The surface this binder covers lies near the start of the target's chain: a first strand, mostly greasy, and the helical stretches after it, where acidic and basic side chains sit among leucines. The target is a bacterial plasmid stabilization protein, and the binder is a nanobody, which reaches it with three loops, CDR1, CDR2 and CDR3. Every structure and every verdict on binding below is computed, not measured. Residues are numbered sequentially along each chain.

Target sequence: MVRLSRRAEKALLVLDARLQERVKEAIRELAGSPLSGKKLKGQFEGLRSYRLGPLRIVYRFTKDWLEVAFVDYRKDVYR

Starting nanobody: EVQLVESGGGVVQPGGSLRLSCVASRIDYRLYLMAWYRQTPGNQRDWLATITSSGLTKYADSVKGRFTVSRDNAKNTVYLQMNSLRPEDTALYYCRDDLFDYWGQGTLVTVSS

This is the structural model for those sequences.
Amino acid sequence: MVRLSRRAEKALLVLDARLQERVKEAIRELAGSPLSGKKLKGQFEGLRSYRLGPLRIVYRFTKDWLEVAFVDYRKDVYR
Amino acid sequence: EVQLVESGGGVVQPGGSLRLSCVASRIDYRLYLMAWYRQTPGNQRDWLATITSSGLTKYADSVKGRFTVSRDNAKNTVYLQMNSLRPEDTALYYCRDDLFDYWGQGTLVTVSS
Repeated sequence: MVRLSRRAEKALLVLDARLQERVKEAIRELAGSPLSGKKLKGQFEGLRSYRLGPLRIVYRFTKDWLEVAFVDYRKDVYR
Repeated sequence: EVQLVESGGGVVQPGGSLRLSCVASRIDYRLYLMAWYRQTPGNQRDWLATITSSGLTKYADSVKGRFTVSRDNAKNTVYLQMNSLRPEDTALYYCRDDLFDYWGQGTLVTVSS
């Protein structure tokens, strides 16, 4: 089962239609393959990052859930 | 898997109003990203509005100011309030779980004098 944070919902809503579809598709794929992203350290320890072109999807999971914490641009959110 | 059921379609005069409903078949199903679309014969489905689980909304320019999307989380229901209807709004209206790509069967809205 997938859970979205409020920050993730807001990010999806403001993305252009093509990027939004790509992110939604990636989220569905991550739900089936949650180990695909890279483990994060420091302030984001316990989360993973999945690269999607210029974007990253930051998430965590249990055996029952994939929780998307946020989606942003890899080179800092600008802009 | 969830089923989405639209209702509230019908025949209405130009300038009239209509409220569509979309109910999810499972009460424990969380609707994170829900949208309304419409389709005329021979054309692609057009996006109209999106609402998040927290109530943030976005509208297509063609319906801004006339249509309002809202939700009742206790009833697992999303609504589309359509005001100032025009003949051009005649279409089959669908709700969609935009996150999981589930579609309802649609409800027909006819705007005619």

Which contacts does the starting nanobody, the first baseline, make? In CDR1, its Y32 packs against target R3 and L4. In CDR2, its S53 and S54 each hydrogen-bond to target E9 through both backbone and side chain, while T50, T52 and K58 pack on target L13 and L56 lies on target K10. In CDR3, its R96 pairs with target E21 and D98 with target K24, while L99 and F100 cover target L4 and V2.

Round 1 makes two mutations in CDR2, S53E and S54T. What happens to binding? Predicted binding is weaker, and the starting design remains the baseline. Both serines hydrogen-bond to target E9, and the variant has no reliable modelled pose to show what replaces those bonds. Placing the acidic E53 near an acidic target residue probably hurts, but the two mutations were not separated.

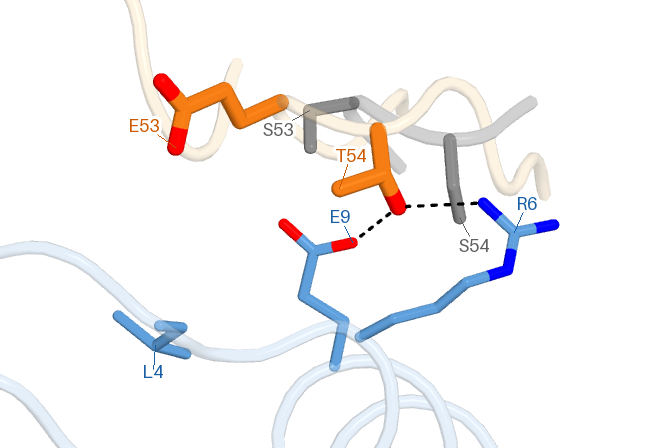
Binder mutations S53E and S54T near target L4, R6 and E9, with the old side chain in gray, the new one in orange and the target's residues in blue. Dashes in these pictures mark polar contacts in a single prediction; only those that persist from model to model count as bonds in the text.

Round 2 changes one CDR2 residue, T52N. Does a more polar side chain serve here? T52N is predicted to be deleterious, so the baseline stands. T52 packs on target E9 and L13, and the model gives no dependable view of N52. A likely reason is that asparagine, lacking threonine's methyl group, is a poorer partner for the greasy L13.

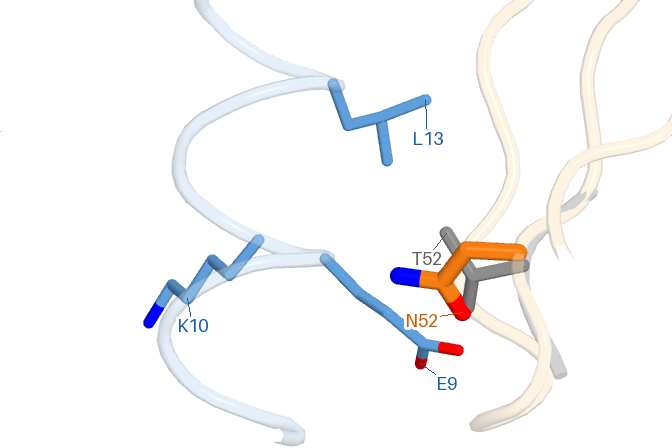
Binder mutation T52N laid onto the earlier design's pose, near target E9, K10 and L13.

Round 3 tries S54L, swapping a small polar CDR2 side chain for a larger greasy one. Better or worse? Computed binding goes up, and S54L joins the baseline. The serine's hydrogen bonds to target E9 disappear, but L54 packs on target R6 and E9. Elsewhere, the side chains of Y32 and K58 gain hydrogen bonds to the backbone of target L4 and L15. The extra contact may outweigh the lost bonds.

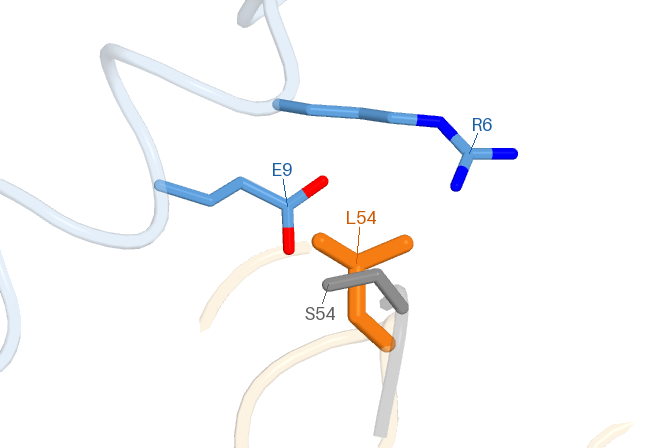
Binder mutation S54L beside target R6 and E9.

Round 4 pairs Y32W in CDR1 with L54R in CDR2. How does the pair fare? Predicted binding is far weaker, and the baseline is unchanged. Y32 had packed on target R3, L4 and E9 and hydrogen-bonded to the backbone of L4; L54 had packed on R6 and E9. No trustworthy pose shows the new contacts. Arginine's positive charge near target R6 is one plausible problem, though the pair alone cannot say which mutation does the harm.

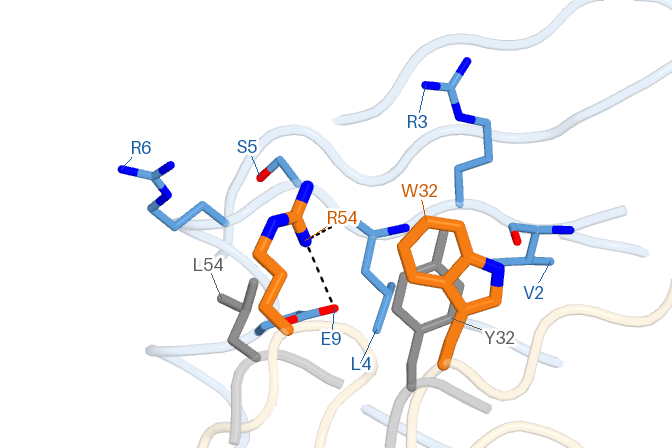
Binder mutations Y32W and L54R near target V2, R3, L4, S5, R6 and E9.

Round 5 enlarges a greasy CDR2 residue with L56F. Is there room for the ring? L56F is predicted to be strongly deleterious, and the baseline holds. L56 packs on target K10 and L13, but where F56 would go is unclear from the model. The bulkier, rigid ring may simply not fit where leucine does.

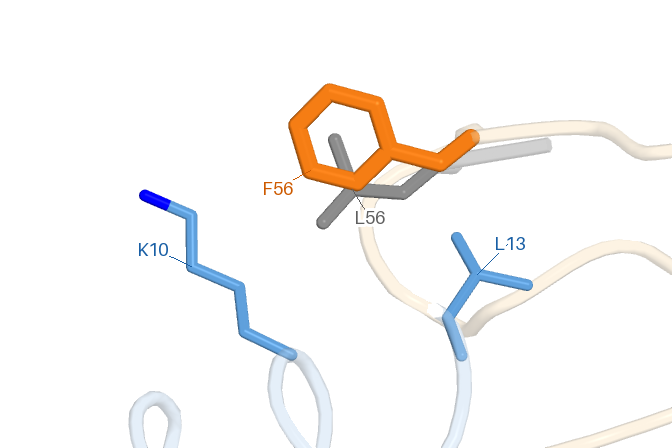
Binder mutation L56F near target K10 and L13.

Round 6 alters CDR3 twice, with R96L and F100W. What does that do? Computed binding goes down sharply, so neither mutation is kept. R96 forms a salt bridge with target E21, despite lying near the positive K24 and R28, and F100 packs on target V2. The variant's pose is too uncertain to read. Leucine cannot make that salt bridge, which probably matters, but the effect of F100W is not isolated.

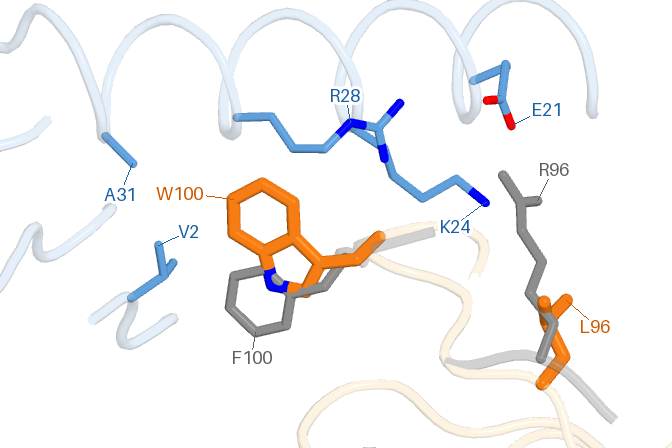
Binder mutations R96L and F100W near target V2, E21, K24, R28 and A31.

Round 7 returns to CDR2 with L54K alone. Can a long, positively charged side chain replace the leucine? Predicted binding is much weaker, and L54 stays in the baseline. The leucine packs on target R6 and E9; the lysine has no confidently modelled contacts. Although E9 could attract it, repulsion from R6 may dominate.

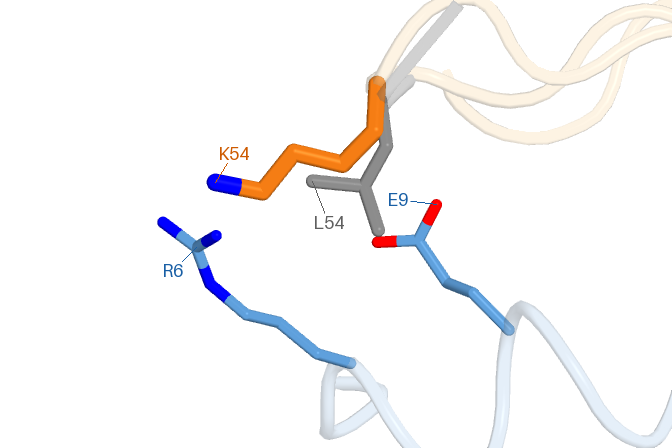
Binder mutation L54K laid onto the earlier design's pose, near target R6 and E9.

Round 8 combines L33Y in CDR1 with L54Q in CDR2. Do two more polar side chains help? The pair is predicted to be highly deleterious, leaving the baseline as it was. L33 packs on target L12 and K24, and L54 on R6 and E9. Their replacements cannot be placed with confidence. Both mutations give up purely greasy side chains, a possible cause, but their shares of the loss are unknown.

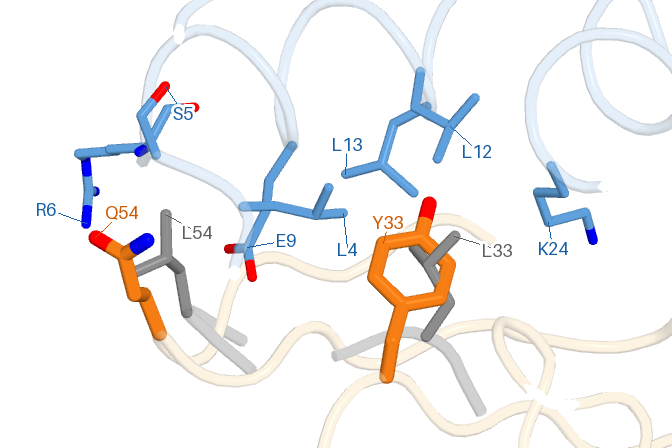
Binder mutations L33Y and L54Q near target L4, S5, R6, E9, L12, L13 and K24.

Round 9 puts an acid at the same CDR2 position, L54D. What should a negative charge do between target R6 and E9? Predicted binding is far stronger, and D54 enters the baseline. The leucine's packing on R6 and E9 goes, and D54 lies close to the like-charged E9, which should count against it. Meanwhile, the binder's L33 gains a backbone hydrogen bond to E9 and packing on E9 and L13. Attraction to the positive R6 may help, but the listed contacts do not fully explain so large a gain.

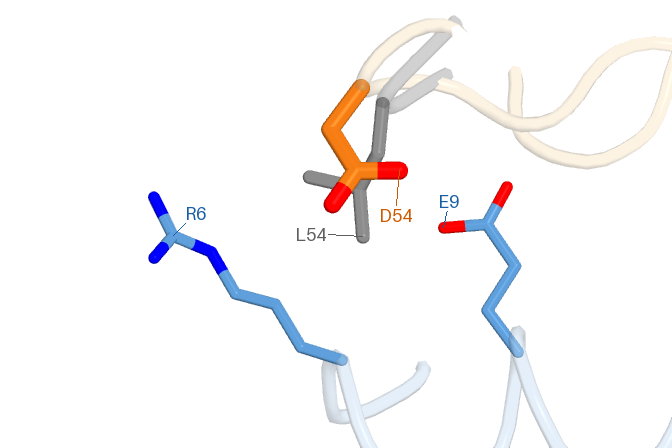
Binder mutation L54D beside target R6 and E9.

Round 10 makes a subtle CDR1 change, L33I. Does moving a branch of the side chain matter? Computed binding goes down steeply, and the baseline keeps L33. That leucine makes a backbone hydrogen bond to target E9 and packs on E9, L12 and L13; I33 keeps only L12. Y29 also loses its packing on target M1, and the side chains of Y32 and K58 lose hydrogen bonds to the target's backbone. New CDR3 packing on V2 and R28 does not compensate. Isoleucine's different shape probably fits this spot poorly.

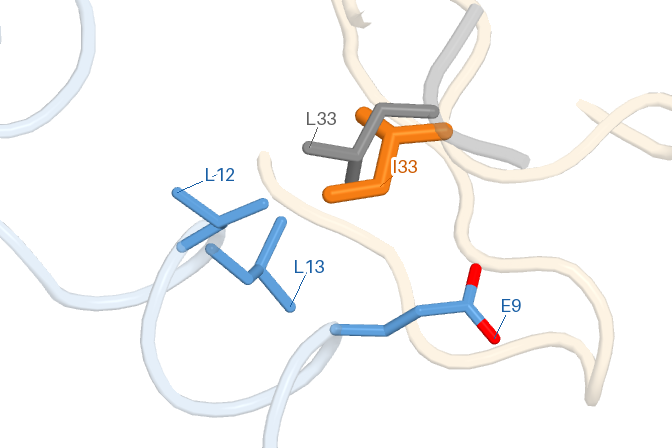
Binder mutation L33I near target E9, L12 and L13.

Round 11 trims a CDR3 aromatic with F100V. How much is the ring worth? F100V is predicted to be neutral, and the baseline does not change. F100 packs on target V2, whereas V100 makes only slight contact with R28. Neighbors seem to cover the loss: L99 now packs on V2, D101 packs on R28, and D98 adds a backbone hydrogen bond to R28. Against that, Y32 loses its hydrogen bond to L4 and L33 its packing on L13.

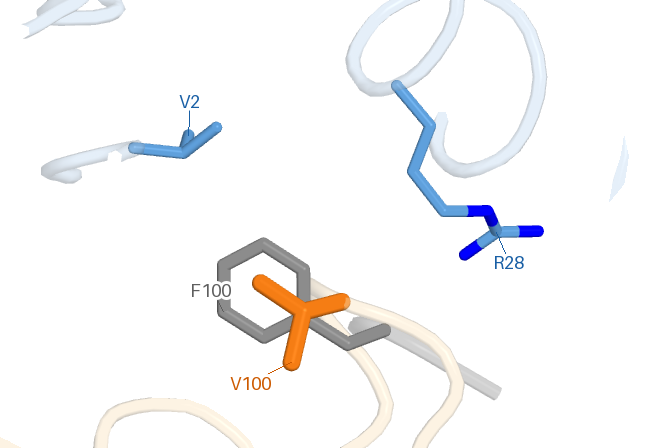
Binder mutation F100V near target V2 and R28.

Round 12 joins L33I in CDR1 to T52I in CDR2. Can a greasier residue 52 offset the change at 33? Predicted binding is far weaker, so the baseline stands. I52 does extend its packing from target E9 and L13 to K10. But I33 packs only on L4 and L12, without L33's backbone hydrogen bond to E9, and contacts from Y29 and Y32 vanish again. As L33I alone is also strongly unfavorable, it may account for much of this loss.

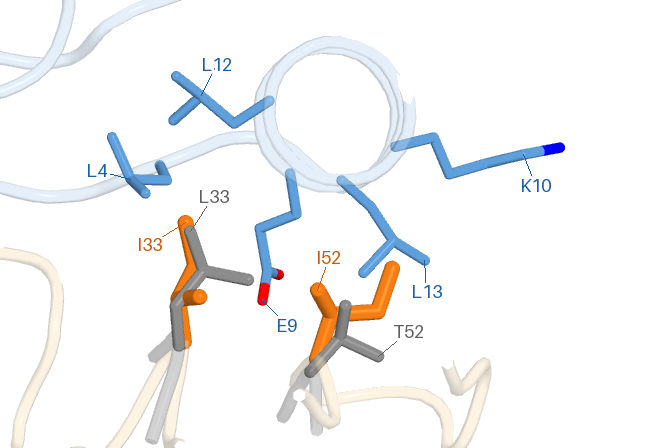
Binder mutations L33I and T52I near target L4, E9, K10, L12 and L13.

Round 13 keeps L33 and combines T52I with L99I in CDR3. Which way does this pair go? Together they are predicted to be neutral, and neither is carried forward. I52 again adds packing on target K10. I99 swaps L99's contact with I27 for one with V2, keeping L4 and the backbone hydrogen bond to R28. Other gains near R28 are matched by losses at Y32 and L33, so gains and losses may roughly cancel.

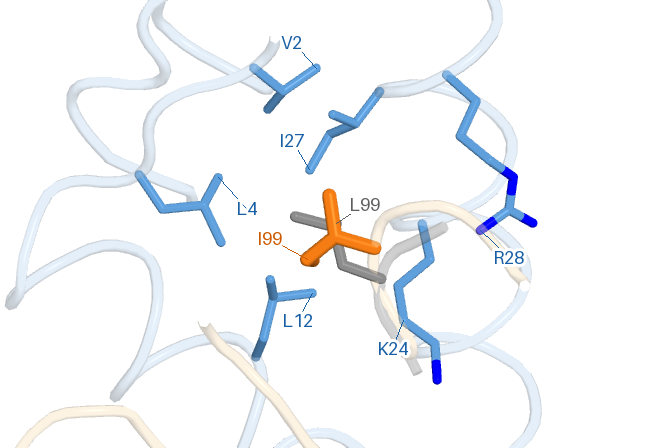
Binder mutation L99I near target V2, L4, L12, K24, I27 and R28.

Round 14 removes a charge from CDR3 with D98N. Does the charge matter when the size barely changes? Computed binding falls heavily, and D98 stays in the baseline. D98 has a salt bridge with target K24, although the like-charged E21 is close. N98 keeps only a backbone hydrogen bond to K24. Asparagine has no charge with which to pair, the likeliest reason for the loss.

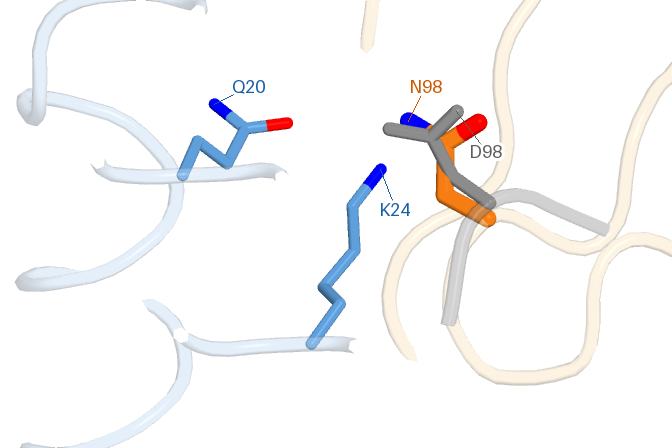
Binder mutation D98N near target Q20 and K24.

Round 15 makes two neighboring CDR3 mutations, L99I and F100V. What do they do together? The pair is predicted to be beneficial, and both join the baseline. I99 packs on target V2 and L4 and keeps its backbone hydrogen bond to R28, while V100 hardly meets the target. D98 gains a backbone hydrogen bond to R28 and is no longer close to E21, and D101 packs on R28. I99's contact with V2 may make up for the lost phenyl ring. F100V alone was neutral; L99I alone is untested.

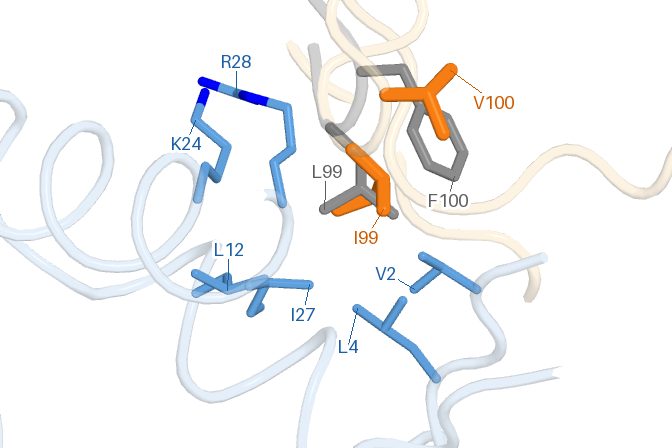
Binder mutations L99I and F100V near target V2, L4, L12, K24, I27 and R28.

Round 16 tests Y32W by itself in CDR1. Is the larger aromatic an improvement? Predicted binding is weaker, and Y32 is retained. W32 still packs on target R3 and L4, and its side chain hydrogen-bonds to the backbone of V2, but packing on E9 is lost. Tryptophan's greater bulk may suit this spot less well.

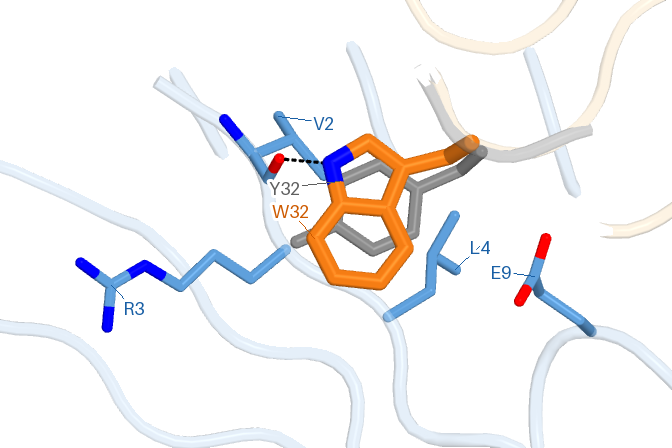
Binder mutation Y32W near target V2, R3, L4 and E9.

Which design comes out ahead? It is the baseline set in round 15, carrying S54D, L99I and F100V relative to the start, with predicted binding far stronger than the starting design's.

Best design: EVQLVESGGGVVQPGGSLRLSCVASRIDYRLYLMAWYRQTPGNQRDWLATITSDGLTKYADSVKGRFTVSRDNAKNTVYLQMNSLRPEDTALYYCRDDIVDYWGQGTLVTVSS

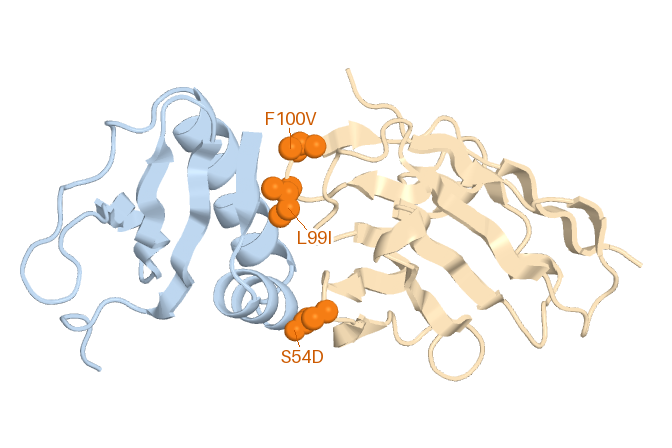
The whole final complex, with the target in pale blue, the binder in pale orange and the side chains that differ from the start as orange spheres.

So what does this target want from a binder? In CDR1, the predictions favor tyrosine at 32, against target R3, L4 and E9, and leucine at 33, against E9 and L12; even isoleucine at 33 is costly. In CDR2, they favor aspartate at 54, near target R6. Leucine there beats serine but trails aspartate, and lysine does badly. Leucine at 56 should not become phenylalanine. Position 52 wants a side chain that can pack on target L13: threonine does, asparagine is worse, and isoleucine has been tried only in pairs. S53 keeps its hydrogen bonds to E9 throughout, though its replacement was never tested alone.

In CDR3, the negative charge of D98 looks essential opposite target K24. R96 pairs with E21 and is best kept, although its only replacement came alongside another mutation. Isoleucine at 99 and valine at 100 work well as a pair against the greasy strand. Above all, the predictions warn against removing a charge that has a partner, putting lysine beside target R6, and assuming that a bigger ring means a better fit.